# Mutational analysis of an antibody Fv against a Bacillaceae DUF2479 domain-containing protein

Target sequence: MLEIQIQSTNVRYQDNEVSSINVQFQARDPEGTINLNGYIPLKAEEYAGNESLSSLTVLVRTKLIERLQIQPTSTVEA

Starting Fv: VH: QVQLVQSGAEVKKPGSSVKVSCKASGYNFAYDSINWVRQAPGQGLEWMGRVLPYDGDTDYAEKFKKRVTITADKSTSTAYMELSSLRSEDTAVYYCARQSITSPSLVYWGQGTLVTVSS VL: EIVLTQSPDFQSVTPKEKVTITCSANSAVQFIYWYQQKPDQSPKLWVHGNKNLQSGVPSRFSGSGSGTDFTLTINSLEAEDAATYYCHHIGYRTSTFGGGTKVEIK

Folding the sequences together gives this model.
Amino acid sequence: MLEIQIQSTNVRYQDNEVSSINVQFQARDPEGTINLNGYIPLKAEEYAGNESLSSLTVLVRTKLIERLQIQPTSTVEA
Amino acid sequence: QVQLVQSGAEVKKPGSSVKVSCKASGYNFAYDSINWVRQAPGQGLEWMGRVLPYDGDTDYAEKFKKRVTITADKSTSTAYMELSSLRSEDTAVYYCARQSITSPSLVYWGQGTLVTVSS
Amino acid sequence: EIVLTQSPDFQSVTPKEKVTITCSANSAVQFIYWYQQKPDQSPKLWVHGNKNLQSGVPSRFSGSGSGTDFTLTINSLEAEDAATYYCHHIGYRTSTFGGGTKVEIK
Repeated sequence: MLEIQIQSTNVRYQDNEVSSINVQFQARDPEGTINLNGYIPLKAEEYAGNESLSSLTVLVRTKLIERLQIQPTSTVEA
Repeated sequence: QVQLVQSGAEVKKPGSSVKVSCKASGYNFAYDSINWVRQAPGQGLEWMGRVLPYDGDTDYAEKFKKRVTITADKSTSTAYMELSSLRSEDTAVYYCARQSITSPSLVYWGQGTLVTVSS
Repeated sequence: EIVLTQSPDFQSVTPKEKVTITCSANSAVQFIYWYQQKPDQSPKLWVHGNKNLQSGVPSRFSGSGSGTDFTLTINSLEAEDAATYYCHHIGYRTSTFGGGTKVEIK
């Protein structure tokens, strides 16, 4: 399992409300052969109530798994 | 299907403790917080605290901080709420509720556990 | 500490009439959630993020507001809407419910 470390958060405000959040992270395997760095953008509603390092770690893990899945082509089905 | 199944009703004496269980199924238990919310007869909802089973991180309402312990056992997908030094005003229905990590609202609730504190 | 004050505590309303429920915070909050609870049942999430109806919630419901003042509206009350409604705020390592508003059919 990849171990995720939250490195920083960049919270932007508009009209004294959270408008966007970027969460910087590093992910490593126990063997030290995989090393990923990047950031995950969050919506304000996703971030609200999940600001702790524990919650952000799980949030980043969930978002990273989503990004690693094969995505449908650009065809819009809405 | 997501389910939260709580332990049965309990009758307790003042000064004792109660431990209510909440067995979760149908989702990855480790990733979503379990919140505990109580409701005294004819009264409103009162948040007590939560646990994130991933690492056991907890938050407690100030009112309950000295008397409540909330835990999670990932091996059984079960959360627990223990309230000590019970008083008659602790008589309430105790709910567990799942807080999704991607949407922090409380979509899924257990059926509730009535705890009656009487002499 | 955020305190949510709901008003009114209780309404008895003629069918098909409009119901307005307010939730006031003691300081600005970004998101409010609304729950519906019927007697002897667990609460149900009804509105999330101030205005977004949960799946299955009738379009006669609407949420609005920002800052310190939030409103849940039922534009034409139906019998099945008789319930208690709670507002809810999730903050940093804490969570708070309003006192509730009970809605009855007159």

The site comprises helical residues within A44–E46 and S54–I65, the intervening A48–S52 loop, strand residues E17 and V18, and M1. Heavy- and light-chain residues carry the prefixes H: and L:, target residues carry none, and numbering is sequential along each chain. All structures and binding outcomes are computed predictions, not measurements.

## Variant 1

H:Y54F alters a CDR-H2 tyrosine that contacts T57 and V58 and hydrogen-bonds to R61. L:Q30T and L:Y33W replace hydrogen-bond partners of the V18 backbone and E45, respectively. For this variant, predicted affinity holds about steady, and the starting design stays. H:F54 packs against M1, V58 and R61, L:W33 still bonds to E45, and L:T30 disengages. The bonds to R61 and V18 appear dispensable here.

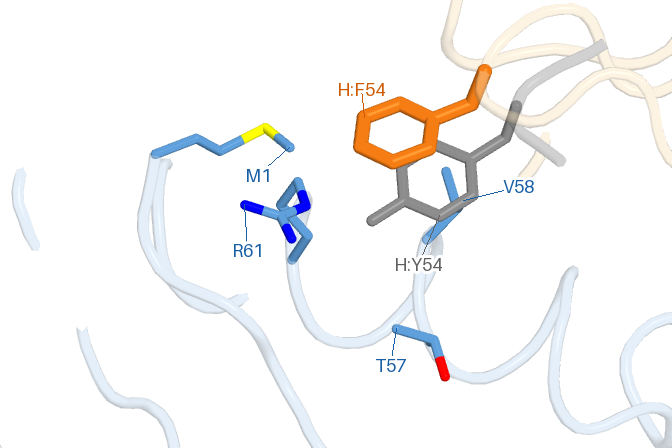
H:Y54F beside M1, T57, V58 and R61, with the old side chain gray, the new one orange and target residues blue. Only one of the repeated predictions is pictured each time, with dashes for its possible hydrogen bonds; the description keeps to bonds found in a majority of the models.

## Variant 2

H:S33Y and H:S105A change serines without stable contacts, L:I90E a residue grazing G49, and L:Y92F a ring against E51 and S52. Carrying these, the binder is predicted to be severely impaired. No reliable pose emerges. An added acid facing a site rich in glutamates is one possible cause.

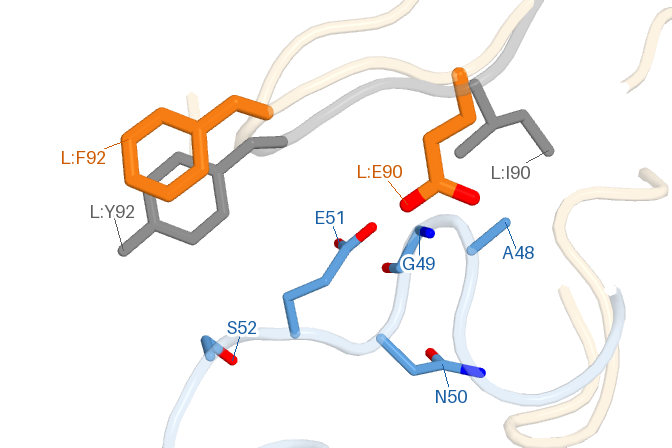
L:Y92F and L:I90E overlaid on the earlier pose, near target residues A48–S52.

## Variant 3

H:Y31A truncates the CDR-H1 ring on V58 and R61, while H:L52D and H:D57F replace two neighbors of S54. Relative to the starting design, these make a far poorer predicted binder. The model cannot place it confidently, perhaps because two hydrophobic side chains are lost from the helix face.

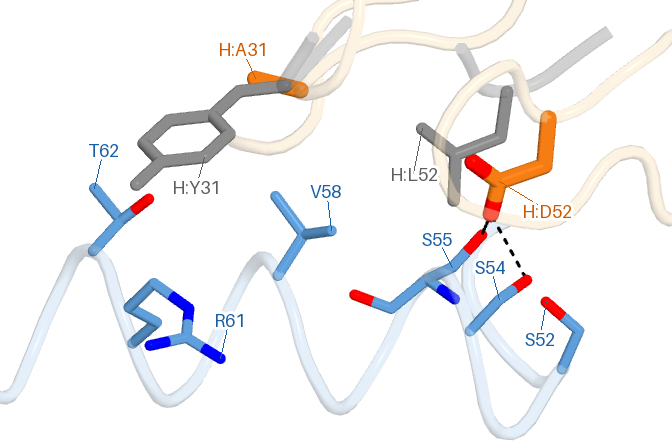
H:L52D and H:Y31A near S54, S55, V58 and R61.

## Variant 4

H:N28T, H:S33Y and H:L106K alter positions lacking steady contacts, and L:Y92F again changes the ring on E51 and S52. Our model suggests that the set enhances recognition, and it becomes the best design so far. H:Y33 brushes N50, S52 and S55, L:F92 keeps E51, H:R50 bonds to the G49 backbone, and H:T102 meets T62. Fuller coverage of the loop may help. The two mutations shared with variant 2 are evidently tolerable, strengthening suspicion of L:I90E.

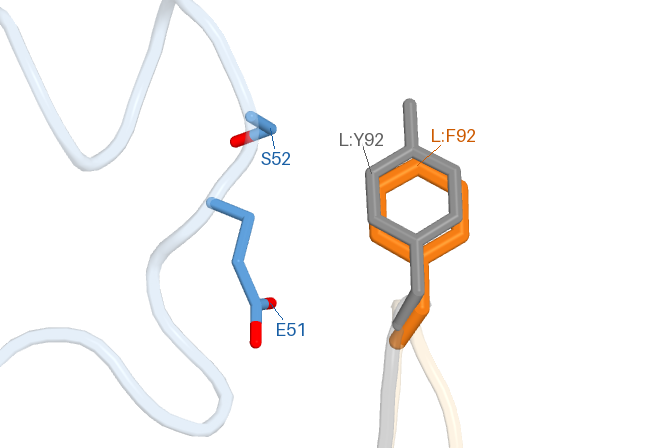
L:Y92F beside E51 and S52.

## Variant 5

H:Y54H changes the ring on T57, V58 and R61, L:F31T removes the one on A44, E45 and A48, and L:G91V enlarges a glycine near G49 and E51. The variant is predicted to lose much of its affinity. Its pose is unresolved; lost aromatic packing or crowding at the loop could be responsible.

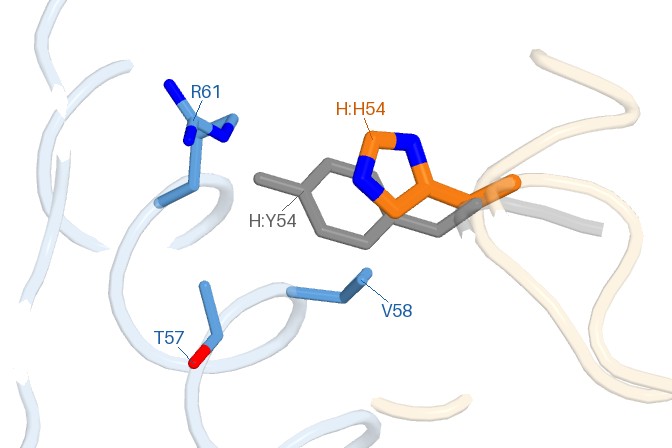
H:Y54H beside T57, V58 and R61.

## Variant 6

H:T102S trims a CDR-H3 contact with T62, H:S105A changes a noncontacting serine, and L:I90R introduces charge near G49. Computed affinity remains about level, and variant 4 stays. H:S102 only skims E46, L59 and T62, and L:R90 skims A48 and G49, consistent with little net effect.

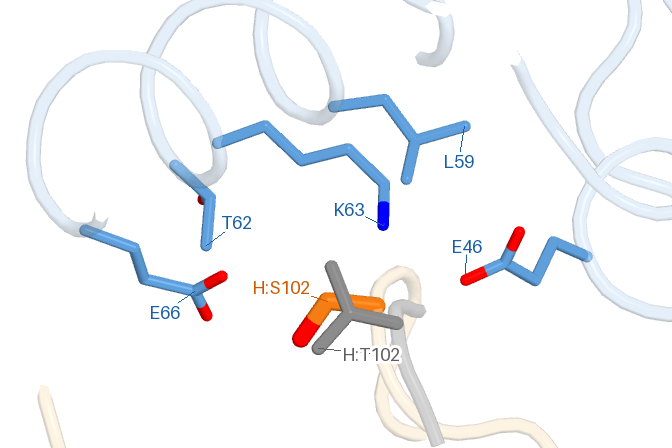
H:T102S near E46, L59 and T62.

## Variant 7

H:R50W removes the partner of the G49 backbone, H:I101F enlarges the residue against N50, S55, V58 and L59, and L:R93S shortens one barely reaching S52. With these mutations, modeled binding is greatly impaired. No credible complex forms, possibly because the enclosed space at H:101 cannot accept a ring.

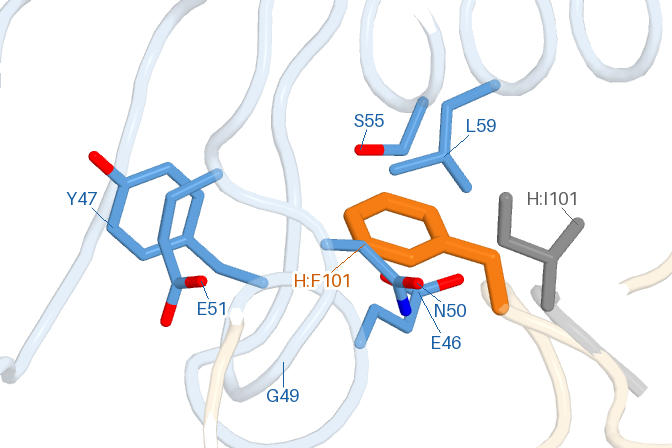
H:I101F overlaid on the earlier pose, near N50, S55 and L59.

## Variant 8

H:T102P alters the T62 contact, L:Q30L replaces the glutamine on E17 and V18, and L:I90R recurs near G49. Relative to the best design so far, this is a poorer predicted binder. H:P102 retains T62, but L:L30 disengages and H:R50 loses its G49 bond. Variant 1 tolerated losing the L:Q30 contacts, so proline may contribute by constraining CDR-H3.

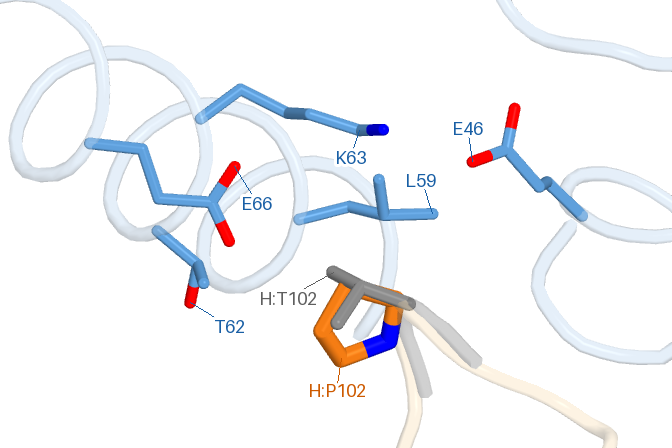
H:T102P near L59, T62 and K63.

## Variant 9

H:L52Y and H:Y54R replace residues covering S54, T57, V58 and R61. L:Q30N shortens the contact with E17 and V18, and L:F92L removes the ring on E51. The model suggests that these hinder recognition. The Fv adopts a different pose, with H:Y52 and H:R54 bonding to the loop around G49, L:N30 at N10 and V11, and L:L92 at I6 and L53. The new bonds apparently fail to compensate for the original packing.

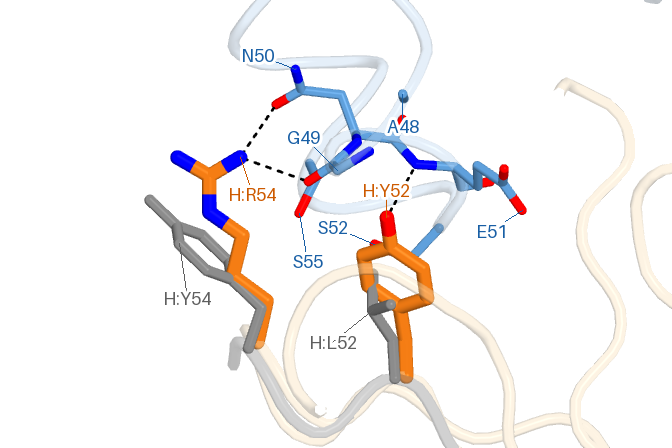
H:L52Y and H:Y54R near A48–S52, with the old binder overlaid on the new pose.

## Variant 10

H:L52I reshapes a contact with S54 and V58, and L:F92G strips the ring from E51. L:Q30R and L:N52K put positive charges at positions touching E17 and grazing E45. The variant is expected to lose substantial affinity. Both salt bridges form, but H:I52 keeps only V58 and L:G92 hardly reaches the loop. Exposed charge pairs probably cannot repay the lost packing.

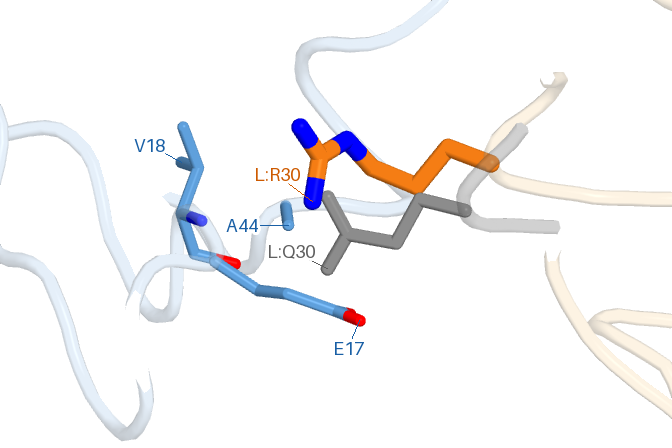
L:Q30R near E17, V18 and A44.

## Variant 11

H:I101L changes the residue against N50, S55, V58 and L59, L:G49T a glycine whose backbone bonds to E45, and L:I90V a slight G49 contact. Predicted affinity is essentially unchanged, and variant 4 stays. H:L101 preserves the helix packing and bonds to N50 through its backbone. L:Y33, L:H48 and L:T49 no longer bond to E45, suggesting that this network is not essential.

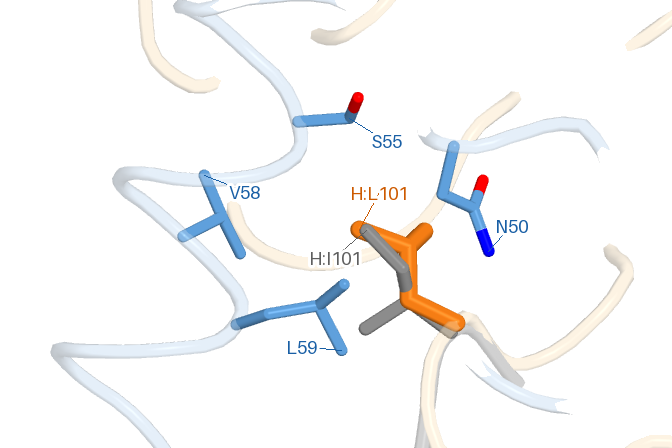
H:I101L among N50, S55, V58 and L59.

## Variant 12

H:Y31I replaces the ring on V58, R61 and I65, H:D57L the aspartate against S54, and H:I101F the isoleucine between loop and helix. Carrying these, the binder is predicted to be far weaker. As with the previous H:I101F variant, no dependable pose results, again consistent with crowding.

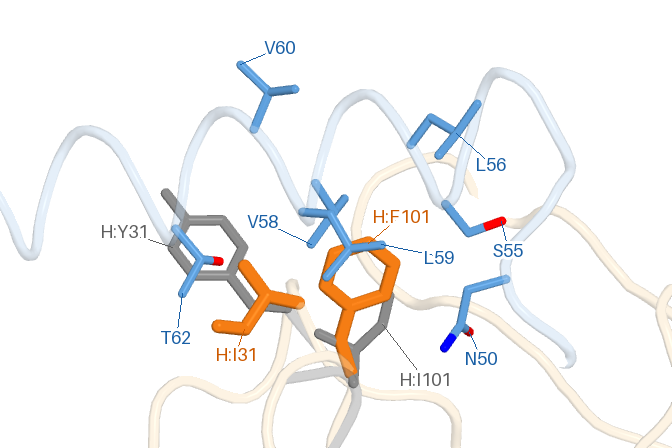
H:I101F and H:Y31I overlaid on the earlier pose, near N50, V58, L59 and T62.

## Variant 13

H:L52I, H:T102S and L:I90R revisit residues touching S54 and V58, T62, and, lightly, G49. Together they make a better predicted binder, which becomes the best design so far. H:I52 lies against S54 and S55, and H:Y33 now bonds to N50 and the G49 backbone, while H:R50 releases G49. Since the other two mutations appeared in neutral variant 6, H:L52I may help seat H:Y33, although it is never tested alone.

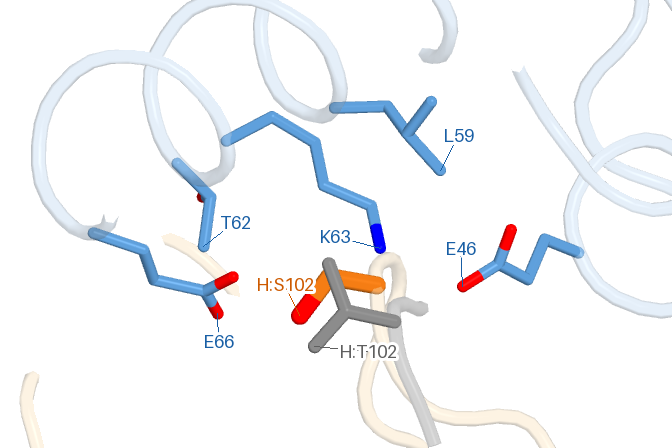
H:T102S near L59, T62 and K63.

## Variant 14

H:Y31V shrinks the ring on V58, R61 and I65, H:I101V shortens the contact with V58 and L59, and L:R90V replaces an arginine skimming A48–N50. Our model suggests that these strongly hinder recognition. H:V101 keeps its contacts, but H:V31 reaches only V58, and H:Y33 trades its loop bonds for one to S55. Reduced helix coverage likely contributes.

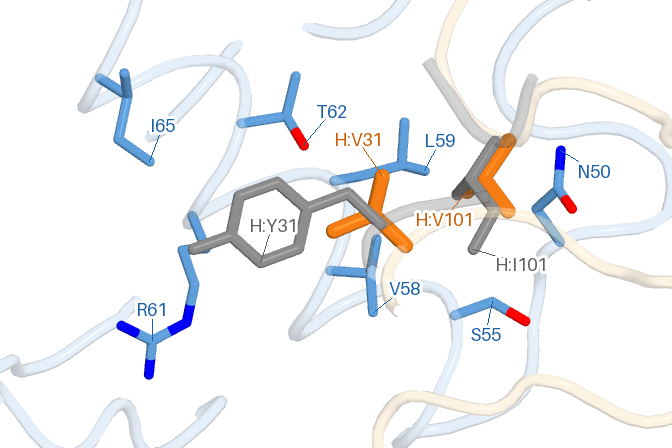
H:I101V and H:Y31V near N50, V58, L59, R61 and I65.

## Variant 15

H:Y54F removes the hydroxyl from the ring bonding to R61, while H:S105A and H:Y108K change CDR-H3 positions without stable contacts. The variant is predicted to gain affinity and becomes the best design so far. H:F54 packs against V58, R61 and now M1, which may suit a nonpolar ring. The other two remain out of contact, so the source of the gain is uncertain.

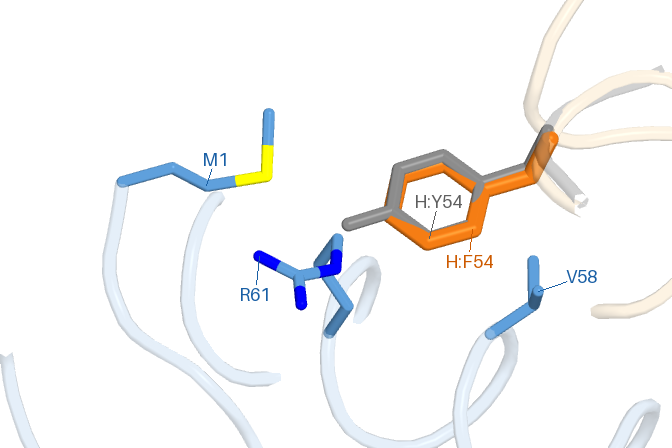
H:Y54F beside M1, V58 and R61.

## Variant 16

H:Y31L replaces the ring on V58, R61 and I65, H:R50S a now disengaged arginine, and L:R93L a contact with S52. For this variant, computed affinity declines. Although L:R90 gains a bond to G49, H:L31 holds only V58 and L:L93 leaves S52. Leucine seemingly lacks the reach of tyrosine along the helix.

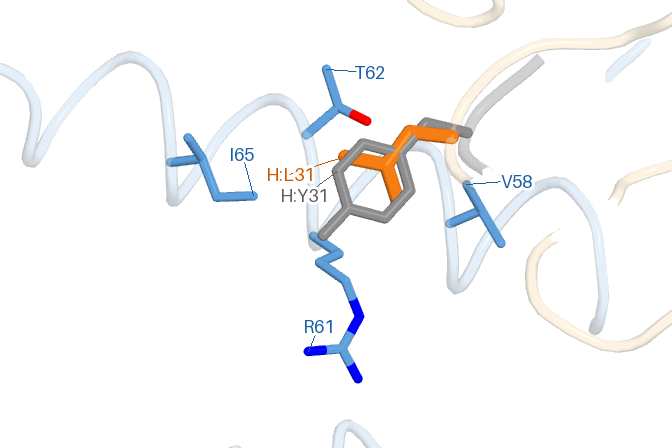
H:Y31L near V58, R61, T62 and I65.

## Variant 17

H:S102H enlarges the T62 contact, H:P104K replaces a proline against E45 and E46, and L:F31I removes the ring on A44, E45 and A48. With these changes, predicted binding is heavily impaired. H:H102 adds K63 and H:K104 bonds to the A48 backbone, but L:I31 retains only E45, which L:Y33 releases. Lost aromatic packing or a looser CDR-H3 may outweigh the additions.

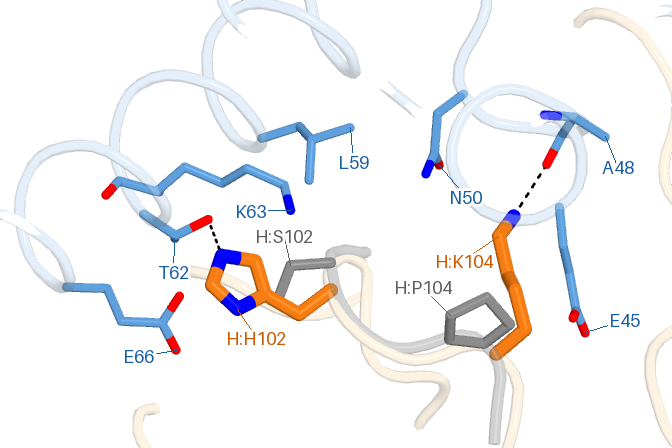
H:S102H and H:P104K near E45, A48, T62 and K63.

## Variant 18

H:Y33S, H:I52L and L:R90I restore starting residues at positions that bond to G49, N50 and S55, pack against S54 and S55, and graze A48 and G49, respectively. Relative to the best design so far, this is a poorer predicted binder. H:S33 makes no stable contact and H:L52 shifts to V58. Serine is presumably too short to bridge loop and helix.

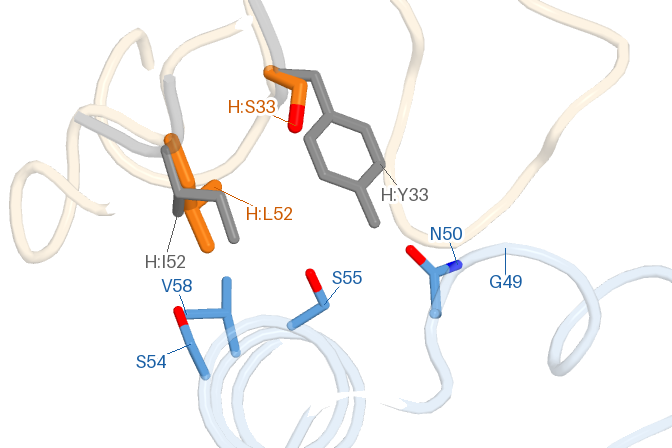
H:I52L and H:Y33S near G49, N50, S54, S55 and V58.

## Final design and target preferences

Variant 15 is the best overall, with a confidently modeled interface and far better predicted binding than the start. It carries H:N28T, H:S33Y, H:L52I, H:Y54F, H:T102S, H:S105A, H:L106K, H:Y108K, L:I90R and L:Y92F.

Final Fv: VH: QVQLVQSGAEVKKPGSSVKVSCKASGYTFAYDYINWVRQAPGQGLEWMGRVIPFDGDTDYAEKFKKRVTITADKSTSTAYMELSSLRSEDTAVYYCARQSISSPAKVKWGQGTLVTVSS VL: EIVLTQSPDFQSVTPKEKVTITCSANSAVQFIYWYQQKPDQSPKLWVHGNKNLQSGVPSRFSGSGSGTDFTLTINSLEAEDAATYYCHHRGFRTSTFGGGTKVEIK

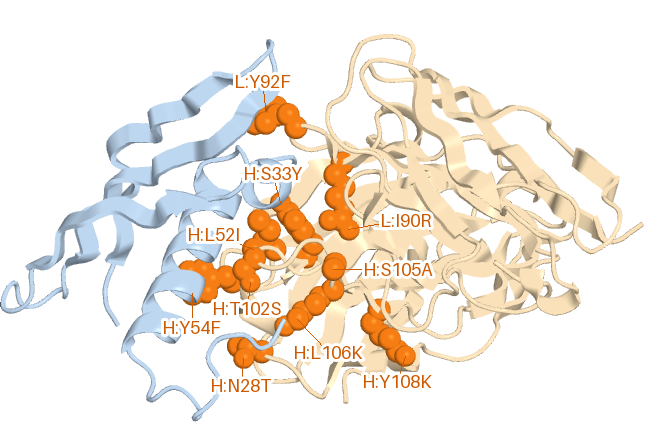
The final complex, with the target pale blue, the binder pale orange and side chains that differ from the start as orange spheres.

Because mutations came in groups, each preference is an inference. The predictions favor aromatic cover of the helix around V58 and R61, with tyrosine at H:31 and phenylalanine or tyrosine at H:54. They favor isoleucine or leucine at H:101 against V58 and L59, and isoleucine at H:52 against S54 and S55. At the loop, they favor H:Y33 bonding to G49 and N50 and a ring at L:92 against E51 and S52, with L:F31 covering A44, E45 and A48.

The predictions disfavor shrinking those rings, placing phenylalanine at H:101 and, more tentatively, placing an acid at L:90. Individual hydrogen bonds to V18, E45 and R61 appear negotiable, and added salt bridges do not appear to replace lost packing.